The target was a squalene/phytoene synthase from Bacteroidales, possibly a single domain of it.

Target sequence: MPNSTDKYQLYRSYCLKASRDITKKYSTSFYSATNLFPSHIRQAIHSVYGFVRIADEIVDSFHRYDQEKLLNVFVQDYYAAYESGISINPIIHSFLLTVKQYAIPDEYISWIFSFQITDRFFELPL

Starting nanobody, numbered sequentially along the chain: QVQLQQSGGGLVQAGGSLRLSCAASGRTDSILATGWFRQAPGKEREFVGGIIIPGDRITYADSVRGRFTISRDDAKATVYLQMNSLKPEDTAVYYCATLLRTIVVKYPTFKRIWGQGTQVTVSS

All structures and binding changes here came from computer predictions for each variant, not from measurements.

Our calculations indicated that p.Phe110Leu disfavored complex formation. In the starting template, Phe110 of the binder's CDR3 loop lay against target Leu71, Phe113, Ser114 and Ile117, and its backbone hydrogen-bonded to target Asn72. With leucine, no reliable binding pose emerged, perhaps because the smaller side chain could not fill this largely hydrophobic patch.

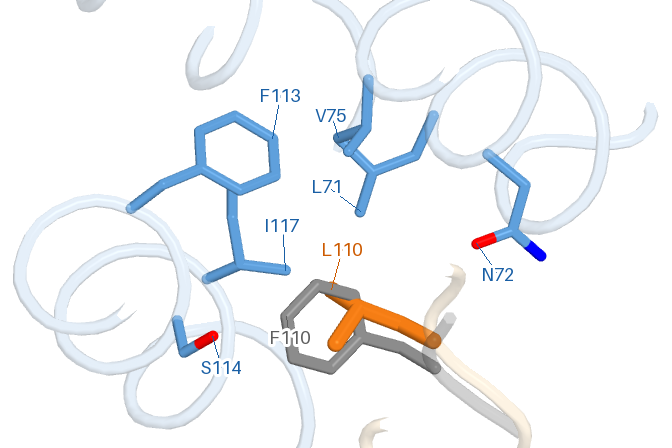
The p.Phe110Leu swap near target Leu71, Phe113 and Ile117, with the old side chain gray, the new one orange and target residues blue. Only one of the repeated predictions is pictured each time, with dashes for its possible hydrogen bonds; the discussion ignores those that don't recur across predictions.

The complex bearing p.Lys106Asn was predicted to be about as tight as the template's. This CDR3 swap traded a salt bridge to target Glu83 for a glancing touch on target Tyr79, and binder Phe37 lost contact with target Leu126. The salt bridge seemed dispensable, so the template stayed.

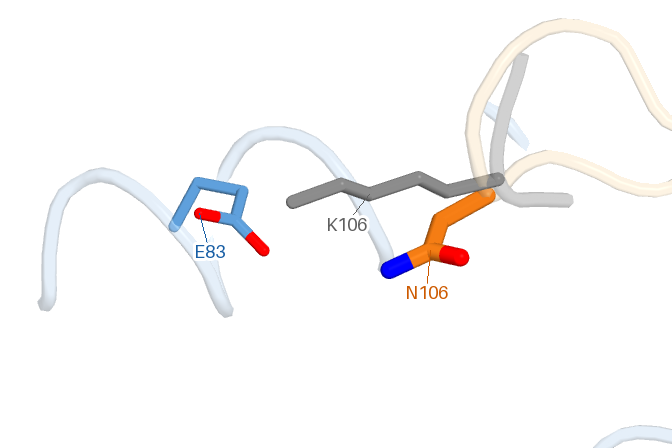
The p.Lys106Asn swap beside target Glu83.

For the p.Arg57Phe + p.Ala97Tyr + p.Lys111Asp + p.Arg112Lys variant, predicted binding was far worse. Binder Arg57 in CDR2 had formed a salt bridge with target Asp119, Ala97 had brushed target Phe121, and the backbones of Lys111 and Arg112 had hydrogen-bonded to target Glu68. Lost charge pairing or a bulky tyrosine could have hurt, but no dependable pose remained to tell.

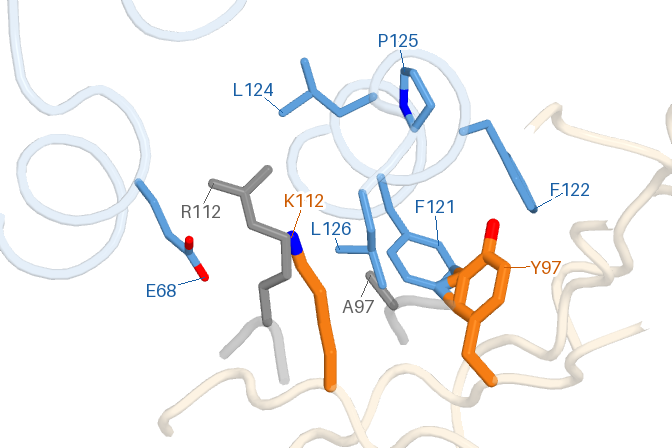
The p.Arg112Lys and p.Ala97Tyr swaps with target Glu68, Phe121 and Leu126.

On its own, p.Arg112His appeared highly beneficial to predicted binding, and it became the template. The CDR3 arginine had rested on target Phe121 and hydrogen-bonded to the backbone of target Leu124 and Pro125. Histidine gave up those bonds but kept the backbone bond to target Glu68, added another hydrogen bond to it, and nestled against Glu68, Phe121 and Leu126. Binder Arg45 gained a bond to the target's Leu126 backbone, while binder Lys111 lost its bond to Glu68. A compact, polar ring probably suited this mix of acidic and greasy neighbors.

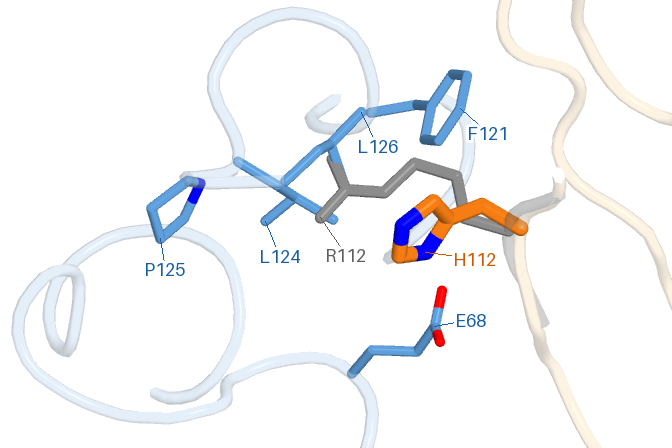
The p.Arg112His swap among target Glu68, Phe121 and Leu126.

For this binder, p.Ile52Asn + p.Arg101Leu + p.Phe110His was predicted to hinder binding severely. Ile52 in CDR2 had leaned on target Thr118 and Phe122, and Arg101 in CDR3 had hydrogen-bonded to target Ser110 and Ser114. The variant could not be placed with confidence. A more polar ring in Phe110's patch was a plausible cause, though not an isolated one.

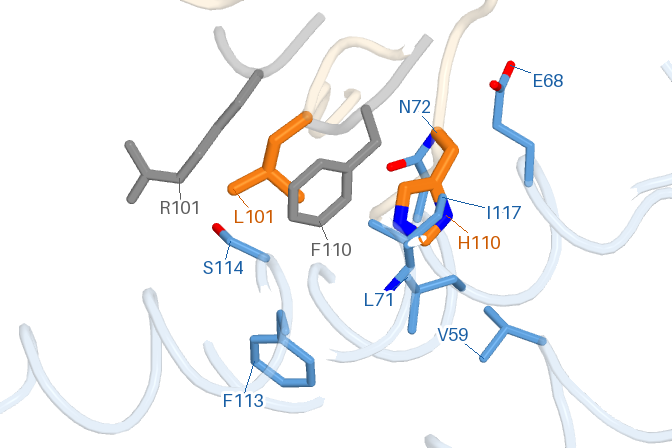
The p.Phe110His and p.Arg101Leu swaps overlaid on the template's pose, with target Leu71, Phe113 and Ser114.

Calculations indicated that p.Thr34Tyr strongly disfavored complex formation. Thr34 in CDR1 had only grazed target Phe122, so its contacts did not explain why the pose became uncertain. The large ring may have disturbed the nanobody's own packing.

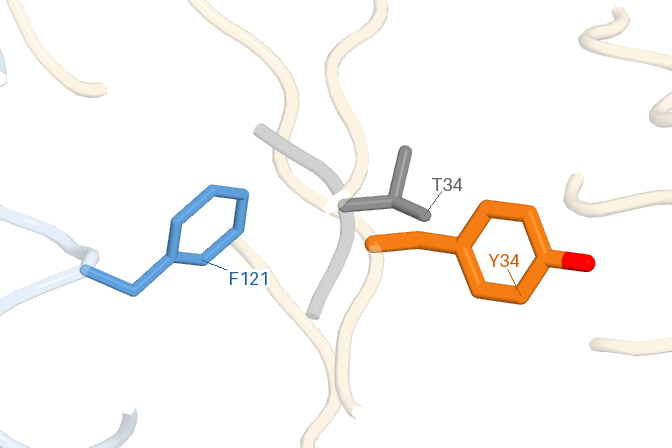
The p.Thr34Tyr swap near target Phe121.

The complex bearing p.Ala33Ser + p.Arg57Tyr + p.Ala97Gly + p.Thr98Pro was predicted to be much looser. Binder Ala33 had sat against target Phe121 and Phe122, with Ala97 and Thr98 just reaching Phe121. No clear pose survived. Tyrosine could not reproduce Arg57's salt bridge, and glycine and proline may have reshaped the base of CDR3.

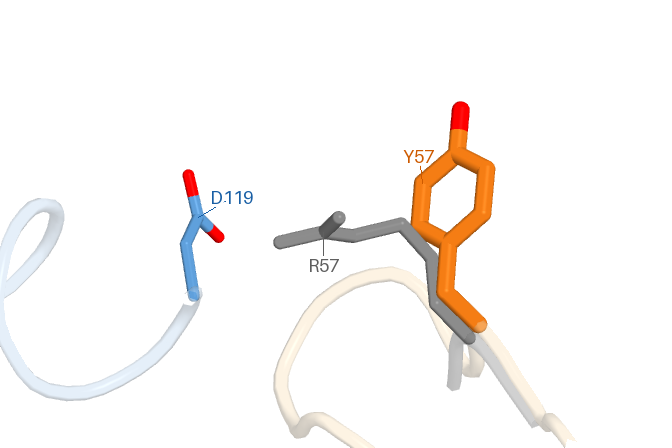
The p.Arg57Tyr swap overlaid on the template's pose, beside target Asp119.

For the p.Leu99Ile variant, the modelled interface bound far worse. The CDR3 leucine had touched target Ile117, Thr118 and Phe121, and isoleucine lost Thr118. Binder Leu32, Phe37 and Ala97 picked up contacts, but Phe37 and Arg45 let go of target Leu126, and binder Tyr107 left target Val75. Branching closer to the backbone apparently shifted the whole fit.

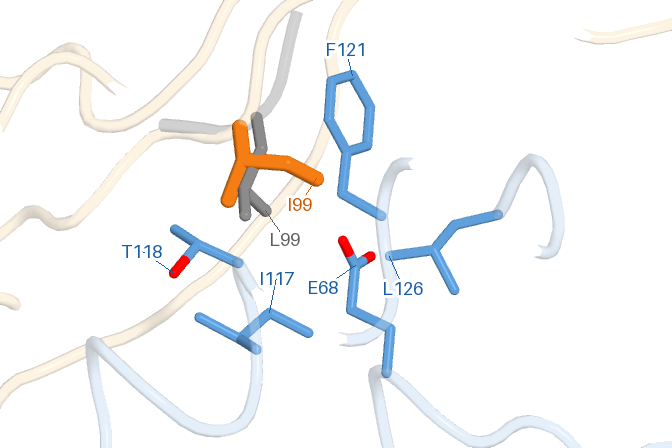
The p.Leu99Ile swap with target Ile117, Thr118 and Phe121.

In the predictions, p.Gly35Asp appeared very detrimental to binding. Gly35 in CDR1 had lain at the edge of target Phe121 and Phe122, and aspartate left no credible pose. There was probably little room for a side chain, least of all a charged one beside two hydrophobic rings.

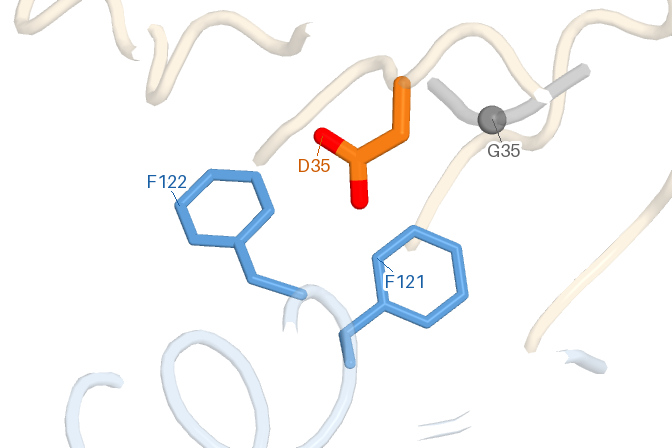
The p.Gly35Asp swap beside target Phe121 and Phe122.

For this binder, p.Phe110Gln was expected to hinder binding greatly. The pose was again unresolved. A flexible, polar amide seemed a poor substitute against target Leu71, Phe113 and Ile117, and together with the leucine and histidine variants it suggested a need for a large, nonpolar ring.

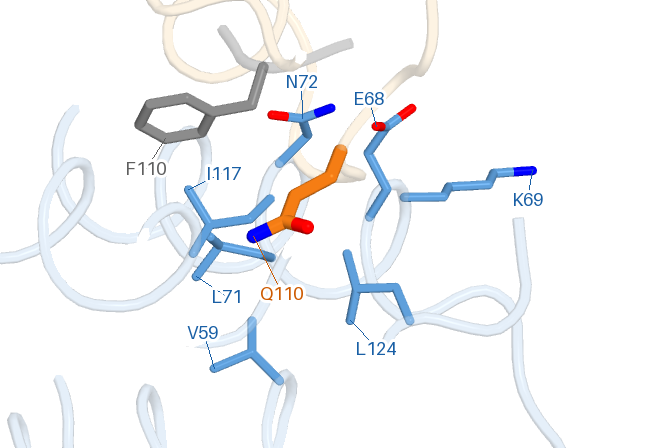
The p.Phe110Gln swap overlaid on the template's pose, with target Leu71, Asn72 and Ile117.

Our calculations indicated that p.Thr34Ile + p.Ile52Val + p.His112Arg heavily disfavored the complex. Binder Ile34 made only faint contact, and Val52 kept target Phe122 but lost Thr118. The restored arginine still reached target Phe121 and Leu126, yet lacked histidine's extra bond and packing with target Glu68. Undoing the earlier gain likely contributed, although the other swaps may have too.

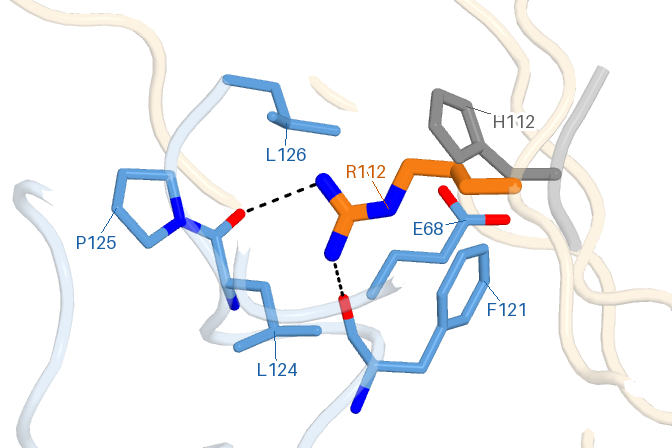
The p.His112Arg swap among target Glu68, Phe121 and Leu126.

The complex bearing p.Arg101Glu + p.Tyr107His + p.Thr109Val + p.Lys111Glu was predicted to be tighter, and all four CDR3 swaps entered the template. Glu101 kept a hydrogen bond to target Ser114 but not Ser110. His107 held target Tyr79 without tyrosine's contacts to Val75 and Gln76. Val109 and Glu111, like their predecessors, merely skimmed target Asn72 and Glu68, respectively. These thinner contacts did not explain the gain.

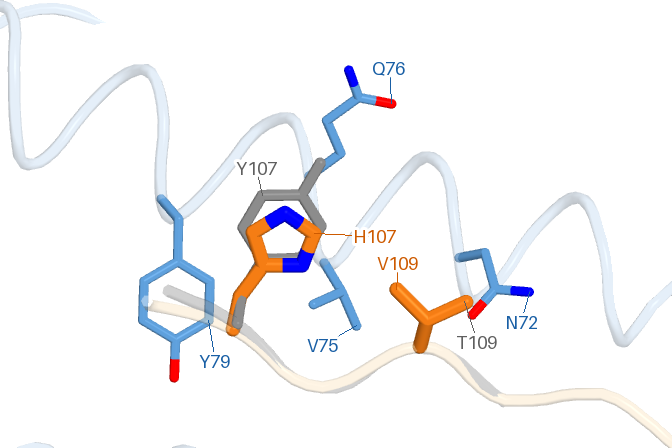
The p.Tyr107His and p.Thr109Val swaps with target Asn72, Val75, Gln76 and Tyr79.

For the p.Lys106Gly variant, predicted binding was better, and the glycine was kept. The binder's lysine no longer paired with target Glu83 in this template and only brushed target Tyr79 and Asp106. Glycine still brushed Tyr79, while binder Glu101 lost its bond to target Ser114. Since asparagine had been neutral earlier, glycine's backbone freedom may have mattered more than removing the charge.

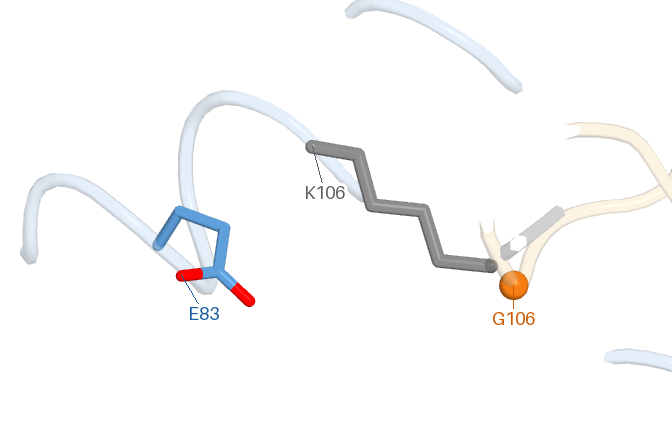
The p.Lys106Gly swap with target Glu83.

By calculation, p.Gly50Met appeared highly detrimental to binding. Gly50 in CDR2 had just reached target Phe122, and methionine yielded no trustworthy pose. Though hydrophobic, it may have occupied space that the target's ring needed.

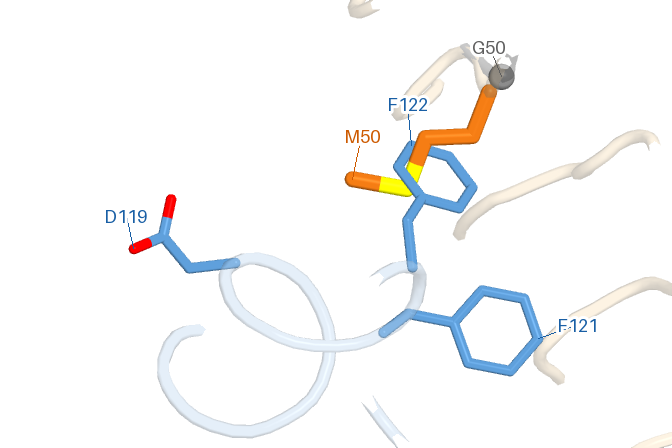
The p.Gly50Met swap overlaid on the template's pose, with target Asp119, Phe121 and Phe122.

For this binder, p.Leu32Asp + p.Pro108Phe + p.Glu111Ser was predicted to hinder binding sharply. Leu32 in CDR1 and Glu111 had been marginal contacts, whereas Pro108 had fitted against target Val75 and Tyr79. With no settled pose, the cause stayed open, but replacing a rigid proline with a bulky ring could have distorted CDR3.

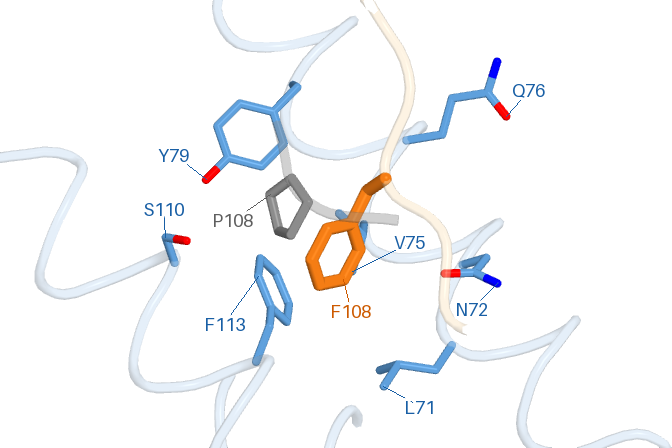
The p.Pro108Phe swap overlaid on the template's pose, with target Val75 and Tyr79.

Calculations indicated that p.Ile52Arg strongly disfavored complex formation. Arginine preserved the packing on target Thr118 and Phe122 and added a salt bridge to target Asp119. However, binder Arg57 lost its own bridge to Asp119, and binder Phe37 and His112 lost their packing on target Leu126. The new arginine seemed to displace an existing partner and unsettle the wider interface.

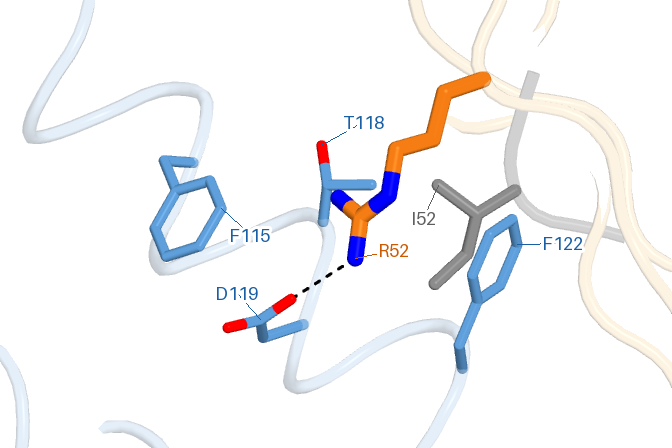
The p.Ile52Arg swap with target Thr118, Asp119 and Phe122.

The complex bearing p.Ile52Lys + p.Thr102Ile + p.Ile103Arg was predicted to be tighter, and all three swaps were kept. Lys52 retained target Thr118 and Phe122, and engaged target Asp119 through packing, a salt bridge and a hydrogen bond to its backbone. This time binder Arg57 kept its bridge, perhaps because lysine's smaller tip left room. In CDR3, Arg103 made a new hydrogen bond to target Ser110, while position 102 still had no steady contact. Binder Ala33 lost target Phe121. Either Lys52 or Arg103 could have helped, but neither was tested alone.

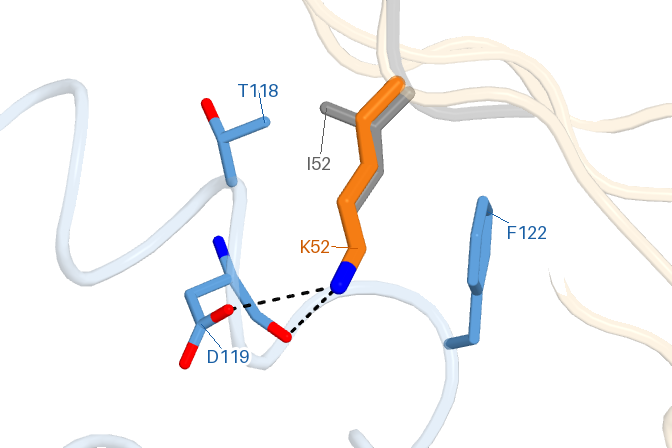
The p.Ile52Lys swap with target Thr118, Asp119 and Phe122.

That variant was the best overall, with a confidently modelled interface and far better predicted binding than the start. It carried p.Ile52Lys + p.Arg101Glu + p.Thr102Ile + p.Ile103Arg + p.Lys106Gly + p.Tyr107His + p.Thr109Val + p.Lys111Glu + p.Arg112His.

Final sequence: QVQLQQSGGGLVQAGGSLRLSCAASGRTDSILATGWFRQAPGKEREFVGGIKIPGDRITYADSVRGRFTISRDDAKATVYLQMNSLKPEDTAVYYCATLLEIRVVGHPVFEHIWGQGTQVTVSS

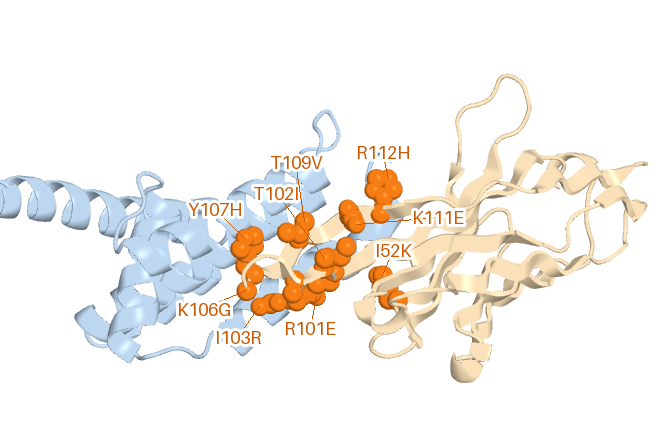
The final complex, with the target pale blue, the binder pale orange and side chains that differ from the start as orange spheres.

For this target, the predictions favored closely fitted hydrophobic contacts: binder Phe110 against target Leu71, Phe113 and Ile117, and binder Leu99 against target Ile117, Thr118 and Phe121. They favored a compact, hydrogen-bonding ring at binder position 112, bridging target Glu68, Phe121 and Leu126. The best design also covered target Leu126 with framework Phe37 and Trp114, Phe122 with Ala33 and Phe47, and Tyr79 with His107 and Pro108. Its Lys52 and Arg57 shared target Asp119, and its Arg103 reached target Ser110.

The predictions favored glycine at binder position 106 and showed no need for a salt bridge to target Glu83. They argued against smaller or polar replacements for binder Phe110, isoleucine at 99, arginine at 52, and added bulk or charge at Thr34, Gly35 and Gly50, where light contact did not mean spare room.